# Fitting a minibinder to a dehydrogenase domain

How does a small protein grip a surface where greasy side chains lie among charges of both signs? Covering hydrocarbon is favorable, but taking water away from a charge is costly unless a partner replaces it. That is the problem posed by our target, a 3-hydroxyacyl-CoA dehydrogenase C-terminal domain-containing protein from Rotaria.

The target sequence: MFNATENLTFISHQTTMENIQWRTGLRFLNEAARCLEEQIITSPTDGDIGAVFGLGFPPMKGGPFRFIDTYGVSNIVDLMNKHRNTYDERFAPTQLLVDMAKDNKKFYS

The starting minibinder, 92 residues long: SDEEKVEEIPEKYFNKMKGSEPFEKFMEALINKDEDEIIEALKDFKPIKEDMKKEMEKVLKKMDEDEAEDSLIKFPTFFIRKFRELKKKALS

A model of the two together, with the target as the first chain:
């Protein structure tokens, strides 16, 4: 049950988590983290604003890095590993996320 | 009647954003480094973003699920990169 419009709006609202296809959402969160790791963006704020810039209207709290912090980095990594085991290596979490989960870090204080 | 490639849609709408009245307000907010003003300015792009979503939905429905997933991931990344470019320009 794939819905492209729902996937594009998933990061704008915490309350829309039940309607989000985790496959697409997790891959986007991972790609945002990769952009930060590879310094395509230089801060979590730039990534969140940039995603809001392109994905429609959410408040600042709806970007990918804010979402990861709110949901929990460890929980996101666990979901990514579960999907990796179910599907394939496309879902392997970035090393940045793995390290943050290990150290119990957040992108924002 | 040739179907527009899905990869070209983000650039088309980014150019529409750059040509729109709200863009000046958005760039001023970037220059002022005011995150609240940036968020407010982003709201004014909503009509253009809604048009992009409708066009993307039409194209994505014709793709298989894996292909559509790969395309959806690239769209936010495109705009993240464009935002970095705009921020560099505003602050240089």
């Amino acid at each position: 049950m794939f819905n492209a419009t729902e996937n594009l709006t998933f990061i704008s609202h915490q309350t829309t988590m039940e309607n989000i296809q985790w496959r697409t959402g997790l891959r986007f969160l991972n790609e945002a983290a990769r952009c930060l790791e590879e310094q395509i963006i230089t801060s979590p704020t730039d990534g969140d604003i940039g995603a809001v810039f392109g994905l429609g209207f959410p408040p600042m709290k709806g970007g990918p890095f804010r979402f990861i912090d709110t949901y929990g980095v460890s929980n996101i990594v666990d979901l990514m590993n579960k999907h990796r085991n179910t599907y394939d290596e496309r879902f392997a979490p970035t090393q940045l996320l793995v390290d943050m989960a290990k150290d119990n870090k957040k992108f924002y204080s | 009647s040739d179907e527009e490639k899905v990869e070209e849609i983000p650039e088309k709408y980014f150019n529409k954003m750059k040509g729109s009245e709200p863009f000046e307000k958005f760039m001023e907010a970037l220059i002022n480094k005011d995150e609240d003003e940036i968020i407010e300015a982003l709201k004014d792009f909503k009509p253009i973003k809604e048009d992009m979503k409708k066009e993307m939905e039409k194209v994505l429905k014709k793709m298989d699920e894996d292909e559509a997933e790969d395309s959806l991931i690239k769209f936010p990344t495109f705009f993240i990169r464009k935002f970095r470019e705009l921020k560099k320009k505003a602050l240089s």

Every structure and outcome here comes from comparing computed predictions, not from measurement. Each candidate edits the running best, initially the starting design, and is judged against it.

## 1. M52E and F83H

Binder M52 grazes target G54, while binder F83 rests on target D46, I49 and G50. What is the expected affinity change with M52E and F83H?

A large decrease. No reliable pose emerges, so contacts cannot explain it, though both edits make a hydrophobic position more polar.

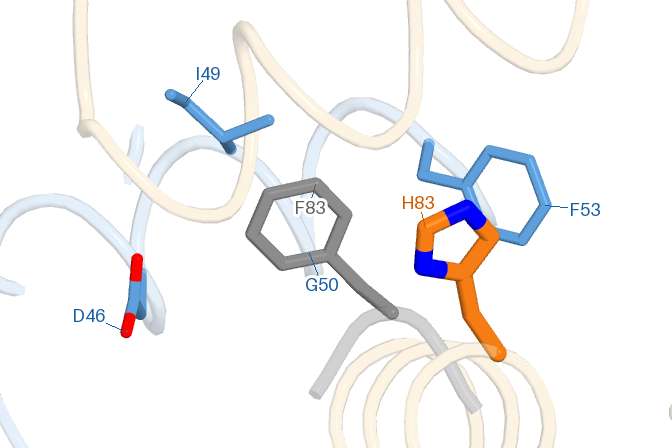
F83H laid onto the earlier pose, with the old side chain gray, the new one orange and target D46, I49, G50 and F53 blue. Each close-up shows one of several predicted models, with close polar atoms joined by dashes; the discussion ignores those that don't recur across predictions.

## 2. R84Q

Binder R84 hydrogen-bonds to the target backbone at Q39 and I40 and leans on I40. Would R84Q tighten or loosen the predicted grip?

Tighten it greatly, and we carry it forward. Glutamine lies against target I41 and D46, hydrogen-bonding to D46 and the T42 backbone. A shorter, neutral amide probably fits this corner better.

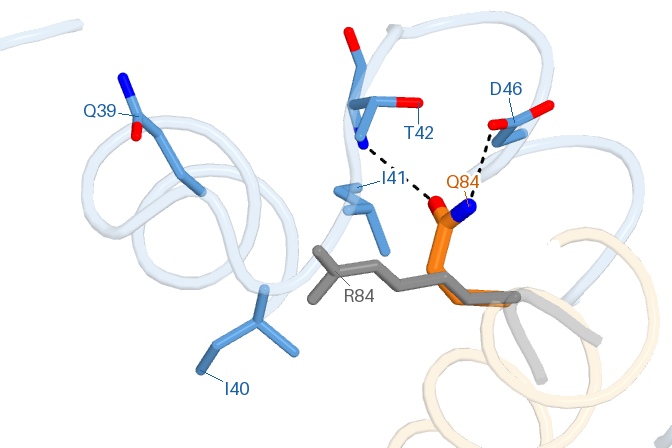
R84Q beside target Q39, I40, I41, T42 and D46.

## 3. F14L

In the binder's first helix, F14 touches target F53. Which direction does modelled binding move with F14L?

Downward. Leucine finds no lasting contact, suggesting that this design benefits from the ring's reach toward target F53.

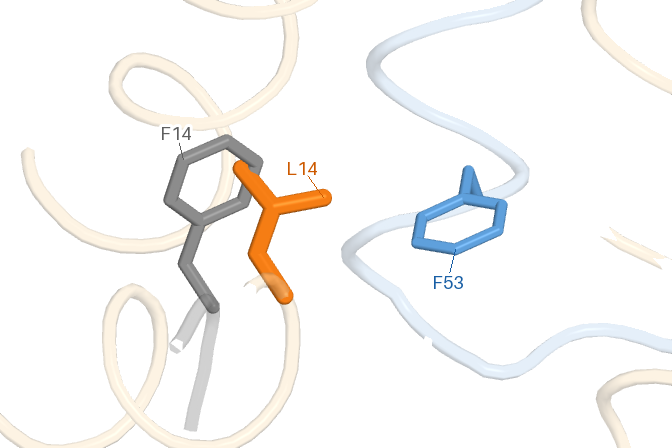
F14L beside target F53.

## 4. I39W, K61G, P76L and T77R

In binder helix 3, I39 touches target P59, and binder K61 has no steady partner. In helix 4, P76 meets target F28 and L55, and T77 meets target E31. Good or bad for predicted binding: I39W, K61G, P76L and T77R?

Good, and all four enter the running best. The pose shifts, and tryptophan spreads over target D48, I49, V52, M60 and K61. Leucine adds target E31 and A51, arginine forms salt bridges with target E31 and E38, and glycine stays unengaged. Broader packing, paired charges and removing proline from a helix could each contribute.

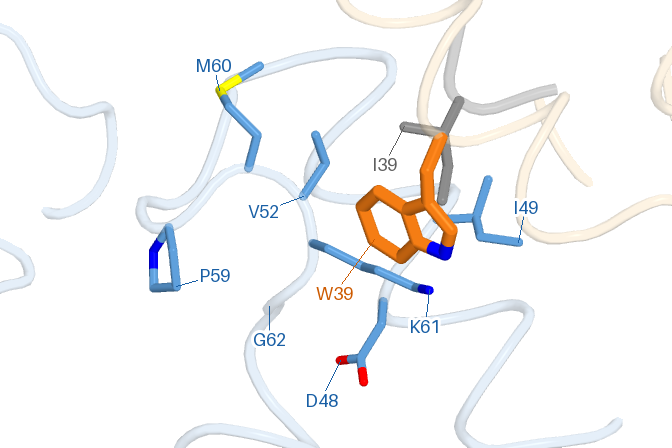
I39W among target D48, I49, V52, P59, M60 and K61.

## 5. L72Y, F75L, L76F and F83E

Along binder helix 4, L72 touches target F28, F75 touches target L55, L76 touches both, and F83 adjoins target D46. What should L72Y, F75L, L76F and F83E do to computed affinity?

Decrease it. Binder L75 keeps its partner and F76 adds target A32, but tyrosine disengages. Glutamate sits near the negative target D46, where repulsion is plausible.

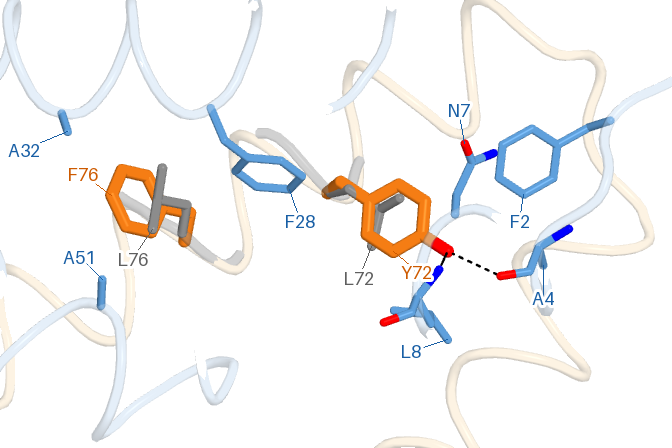
L76F and L72Y with target L8, F28, A32 and A51.

## 6. W39Y, D66Q, F79Y and K87L

Binder W39 covers the patch around target I49, and F79 covers target F53 through L55. Binder D66 pairs with target R23 and R90, and K87 with target D46. Would W39Y, D66Q, F79Y and K87L tighten or loosen the modelled hold?

Loosen it sharply. Those salt bridges vanish, binder Y39 loses target D48 and M60, and Y79 loses target L55. The cost may combine lost charge pairing with thinner packing.

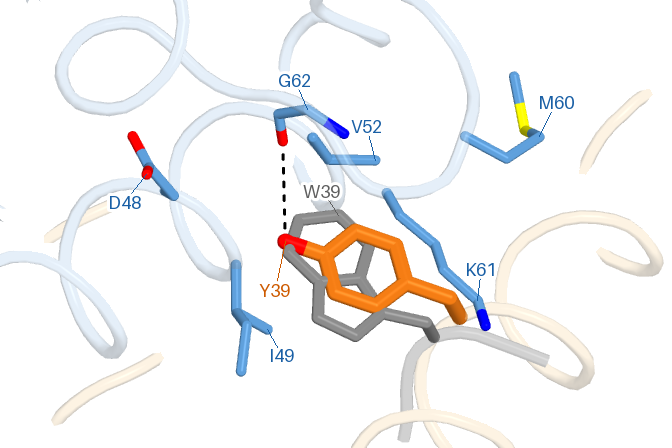
W39Y with target D48, I49, V52, M60 and K61.

## 7. F26L, K53R, D66N and R81K

Binder F26 touches target F53, R81 touches target I40, and D66 bridges target R23 and R90; binder K53 is free. Where does predicted binding go with F26L, K53R, D66N and R81K?

Essentially nowhere, so the running best stays. The edited positions keep their partners, with asparagine hydrogen-bonding to both target arginines. Those bonds may stand in for the charge.

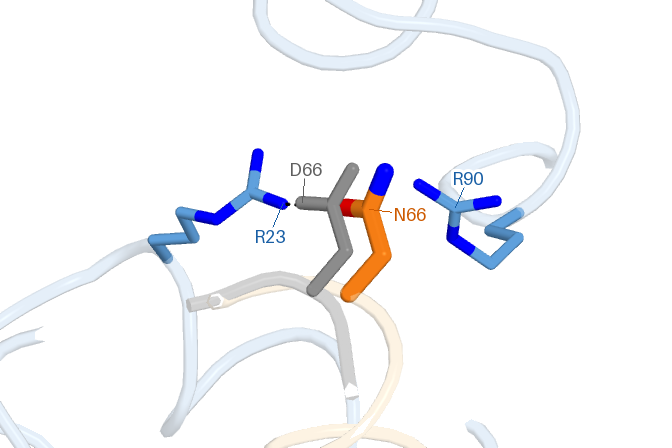
D66N beside target R23 and R90.

## 8. F14A and F79Y

Binder F14 and F79 both touch target F53, with F79 extending over target G54 and L55. Are F14A and F79Y good or bad for computed binding?

Neither, and they are not kept. Alanine loses contact, tyrosine preserves the packing, and binder K82 now reaches target F53. That may compensate, or F14 may matter less here than in candidate 3.

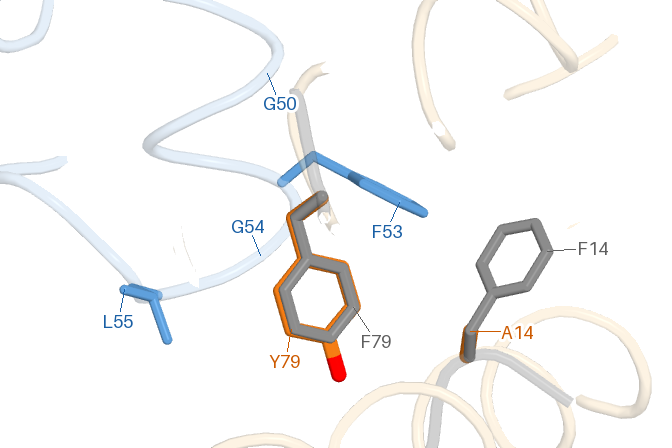
F79Y and F14A with target G50, F53, G54 and L55.

## 9. K53I and Q84N

Binder K53 lacks a steady partner, while Q84 touches target I41 and hydrogen-bonds to target D46. What affinity change is expected from K53I and Q84N?

None to speak of, so neither is adopted. Isoleucine brushes target L55, while asparagine keeps target I41 and bonds to the I40 backbone. Either amide seems to suit this corner.

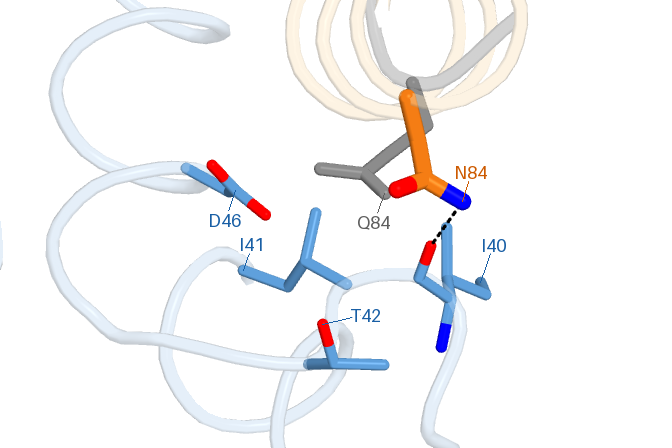
Q84N beside target I40, I41, T42 and D46.

## 10. F26Y, F45L, I80T and K87E

Binder F26 and F45 rest on target F53, I80 rests on target C35 and G50, and K87 pairs with target D46. Would F26Y, F45L, I80T and K87E strengthen or weaken the predicted grip?

Weaken it greatly. The pose shifts, the first three positions largely let go, and glutamate faces target D46. Lost hydrophobic packing and charge repulsion are both likely contributors.

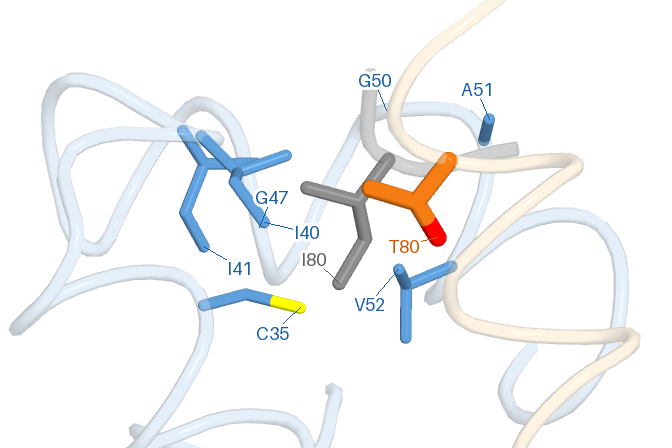
I80T among target C35, I40, I41 and G50.

## 11. N32E, M52D, K53R and Q84M

Binder N32 and K53 are unengaged, M52 skims target G54 and L55, and Q84 bonds to target D46. Which way does modelled binding move with N32E, M52D, K53R and Q84M?

Downward. Methionine packs against target I41 and D46 without the hydrogen bond, arginine grazes target T9 and F10, and neither acid finds a partner. The contacts single out no cause.

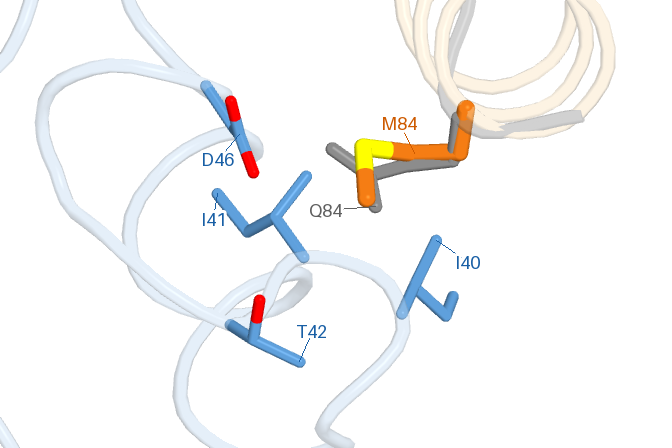
Q84M beside target I40, I41, T42 and D46.

## 12. L60F and E65L

Neither L60 in binder helix 3 nor E65 in helix 4 touches the target consistently. Good or bad for predicted binding: L60F with E65L?

Good, and both join the running best. Phenylalanine reaches target F10 and I11, while leucine lies against target R23, presumably along its hydrocarbon stem. Together they appear to widen the interface.

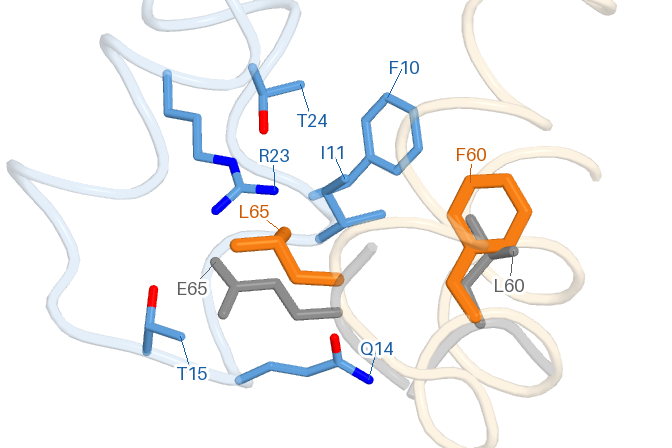
E65L and L60F with target F10, I11 and R23.

## 13. L42V, M63Y, F75K and K87R

Binder L42 meets target V52 and F53, F75 meets target L55, and K87 pairs with target D46; M63, in a binder loop, is free. How is affinity expected to change with L42V, M63Y, F75K and K87R?

It falls steeply. With no dependable pose, we can only suspect causes, such as placing lysine's charge against target L55.

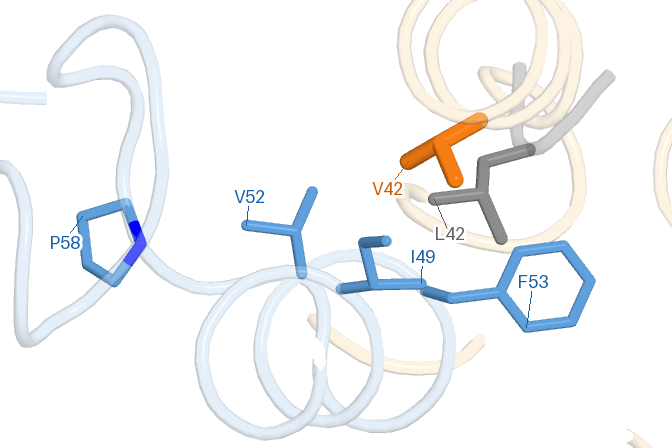
L42V with target I49, V52, F53 and P58.

## 14. F14L, M17Q, L42M and K49R

Binder F14, M17 and L42 gather around target F53, while binder K49 hydrogen-bonds to the target backbone at V52 and G56. Would F14L, M17Q, L42M and K49R tighten or loosen the computed grip?

Loosen it considerably. Leucine and methionine still touch target F53, but glutamine scarcely does. Arginine lies along target G54 through G56 without lysine's backbone bonds, a plausible part of the loss.

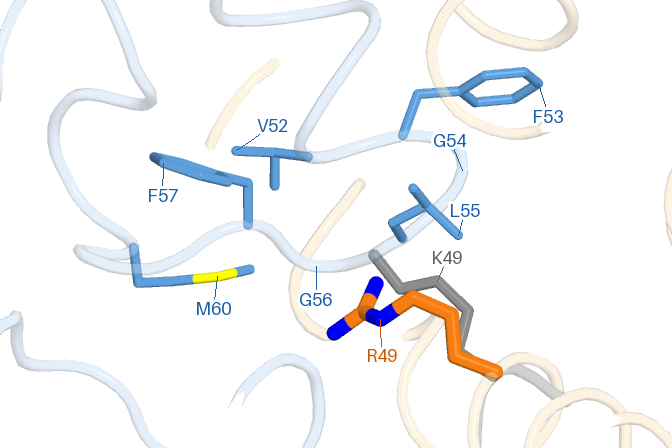
K49R with target V52, G54, L55, G56 and F57.

## 15. M17K and F83Y

Binder M17 touches target F53, and F83 covers target D46, I49 and G50. In which direction do M17K and F83Y send predicted binding?

Far downward. No pose is trustworthy enough to show why, but burying a new charge or hydroxyl could be costly.

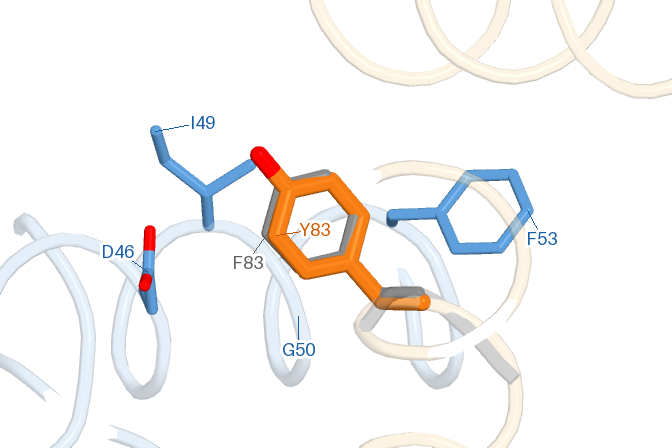
F83Y with target D46, I49, G50 and F53.

## 16. E50H, K53W, F79V and L86V

Binder E50 is free, binder K53 now touches target F57, and F79 and L86 both meet target F53. Do E50H, K53W, F79V and L86V help or hurt modelled binding?

They hurt. Histidine stays free and tryptophan adds target L8 and L55, but both valines retreat from target F53. The lost packing may outweigh the gain.

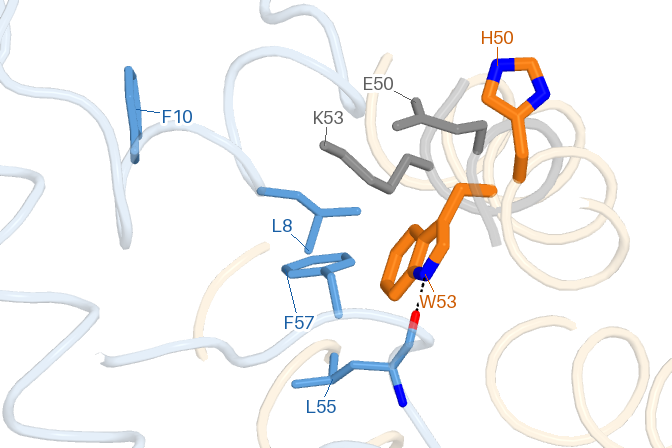
K53W and E50H with target L8, F10, L55 and F57.

## 17. L42M, F60Y, E69R and F83K

Binder L42, F60 and F83 cover hydrophobic spots at target V52, F10 and I49 respectively, while E69 pairs with target R23 and R27. What is the expected affinity change for L42M, F60Y, E69R and F83K?

A large drop, with no convincing pose to inspect. Setting an arginine against the target's arginines is one likely liability.

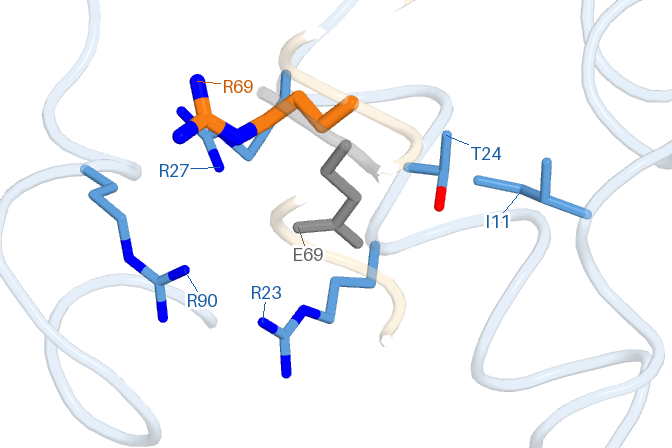
E69R laid onto the earlier pose, with target R23, T24, R27 and R90.

## 18. E69Y and L76F

Binder E69 bridges target R23 and R27, and L76 nestles among target F28, E31, A32 and A51. Would E69Y and L76F firm up or relax the predicted hold?

Relax it markedly. Tyrosine bonds to the target R27 backbone but forms no salt bridges, while phenylalanine reaches target C35, G47 and G50. Lost charge pairing, excess bulk or both may be responsible.

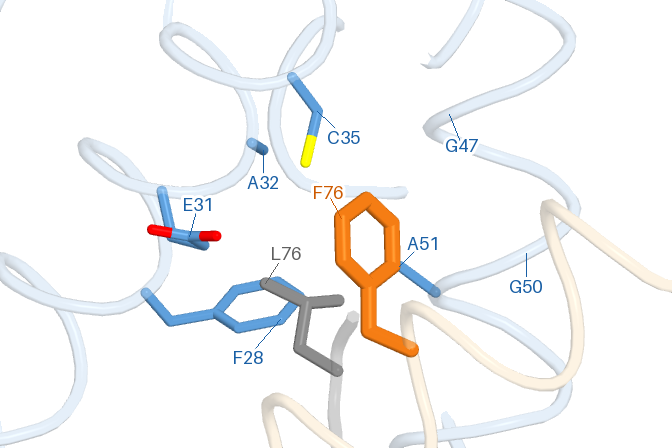
L76F among target F28, A32, C35, G47, G50 and A51.

## 19. L76W and F79L

Binder L76 sits by target F28 and A51, and F79 spans target F53 through L55. Where does computed binding move with L76W and F79L?

Steeply downward. Tryptophan adds target L55, but leucine loses target F53, and binder K49 loses its bond to target G56. The larger ring may disturb the surrounding fit, though its effect is not isolated.

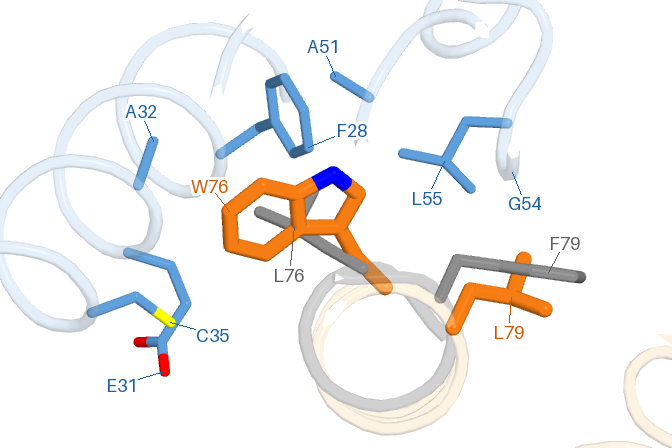
L76W and F79L with target F28, E31, A32, A51, G54 and L55.

## What this target wants

The overall best is candidate 12, carrying I39W, L60F, K61G, E65L, P76L, T77R and R84Q. Its interface is confidently modelled, and it is predicted to bind far better than the start.

Its sequence: SDEEKVEEIPEKYFNKMKGSEPFEKFMEALINKDEDEIWEALKDFKPIKEDMKKEMEKVFGKMDLDEAEDSLIKFLRFFIRKFQELKKKALS

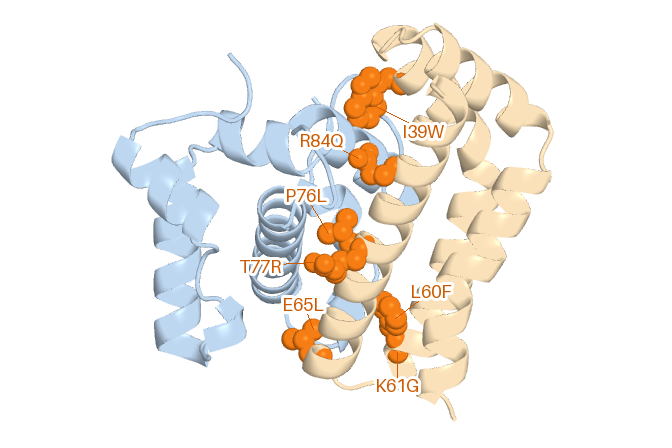
The final complex, with the target pale blue, the binder pale orange and side chains that differ from the start as orange spheres.

The predictions favor a hydrophobic center. Binder F14, M17, F26, L42, F79 and L86 surround target F53, while L76, I80 and F83 line helix 4. Large aromatics at binder positions 39 and 60, with leucine at 65, extend that surface.

Around it, they favor matched polar partners: binder E69 against target R23 and R27, R77 against target E31 and E38, K87 against target D46, and K49 against the target backbone. Binder position 84 does well with a neutral amide, and 66 appears to accept aspartate or asparagine.

Most edits come in groups, so individual warnings are inferences. Still, the predictions argue against facing the target with like charges, adding polarity at binder positions 17, 80 or 83, removing the ring at 79, or replacing leucine 76 with an aromatic.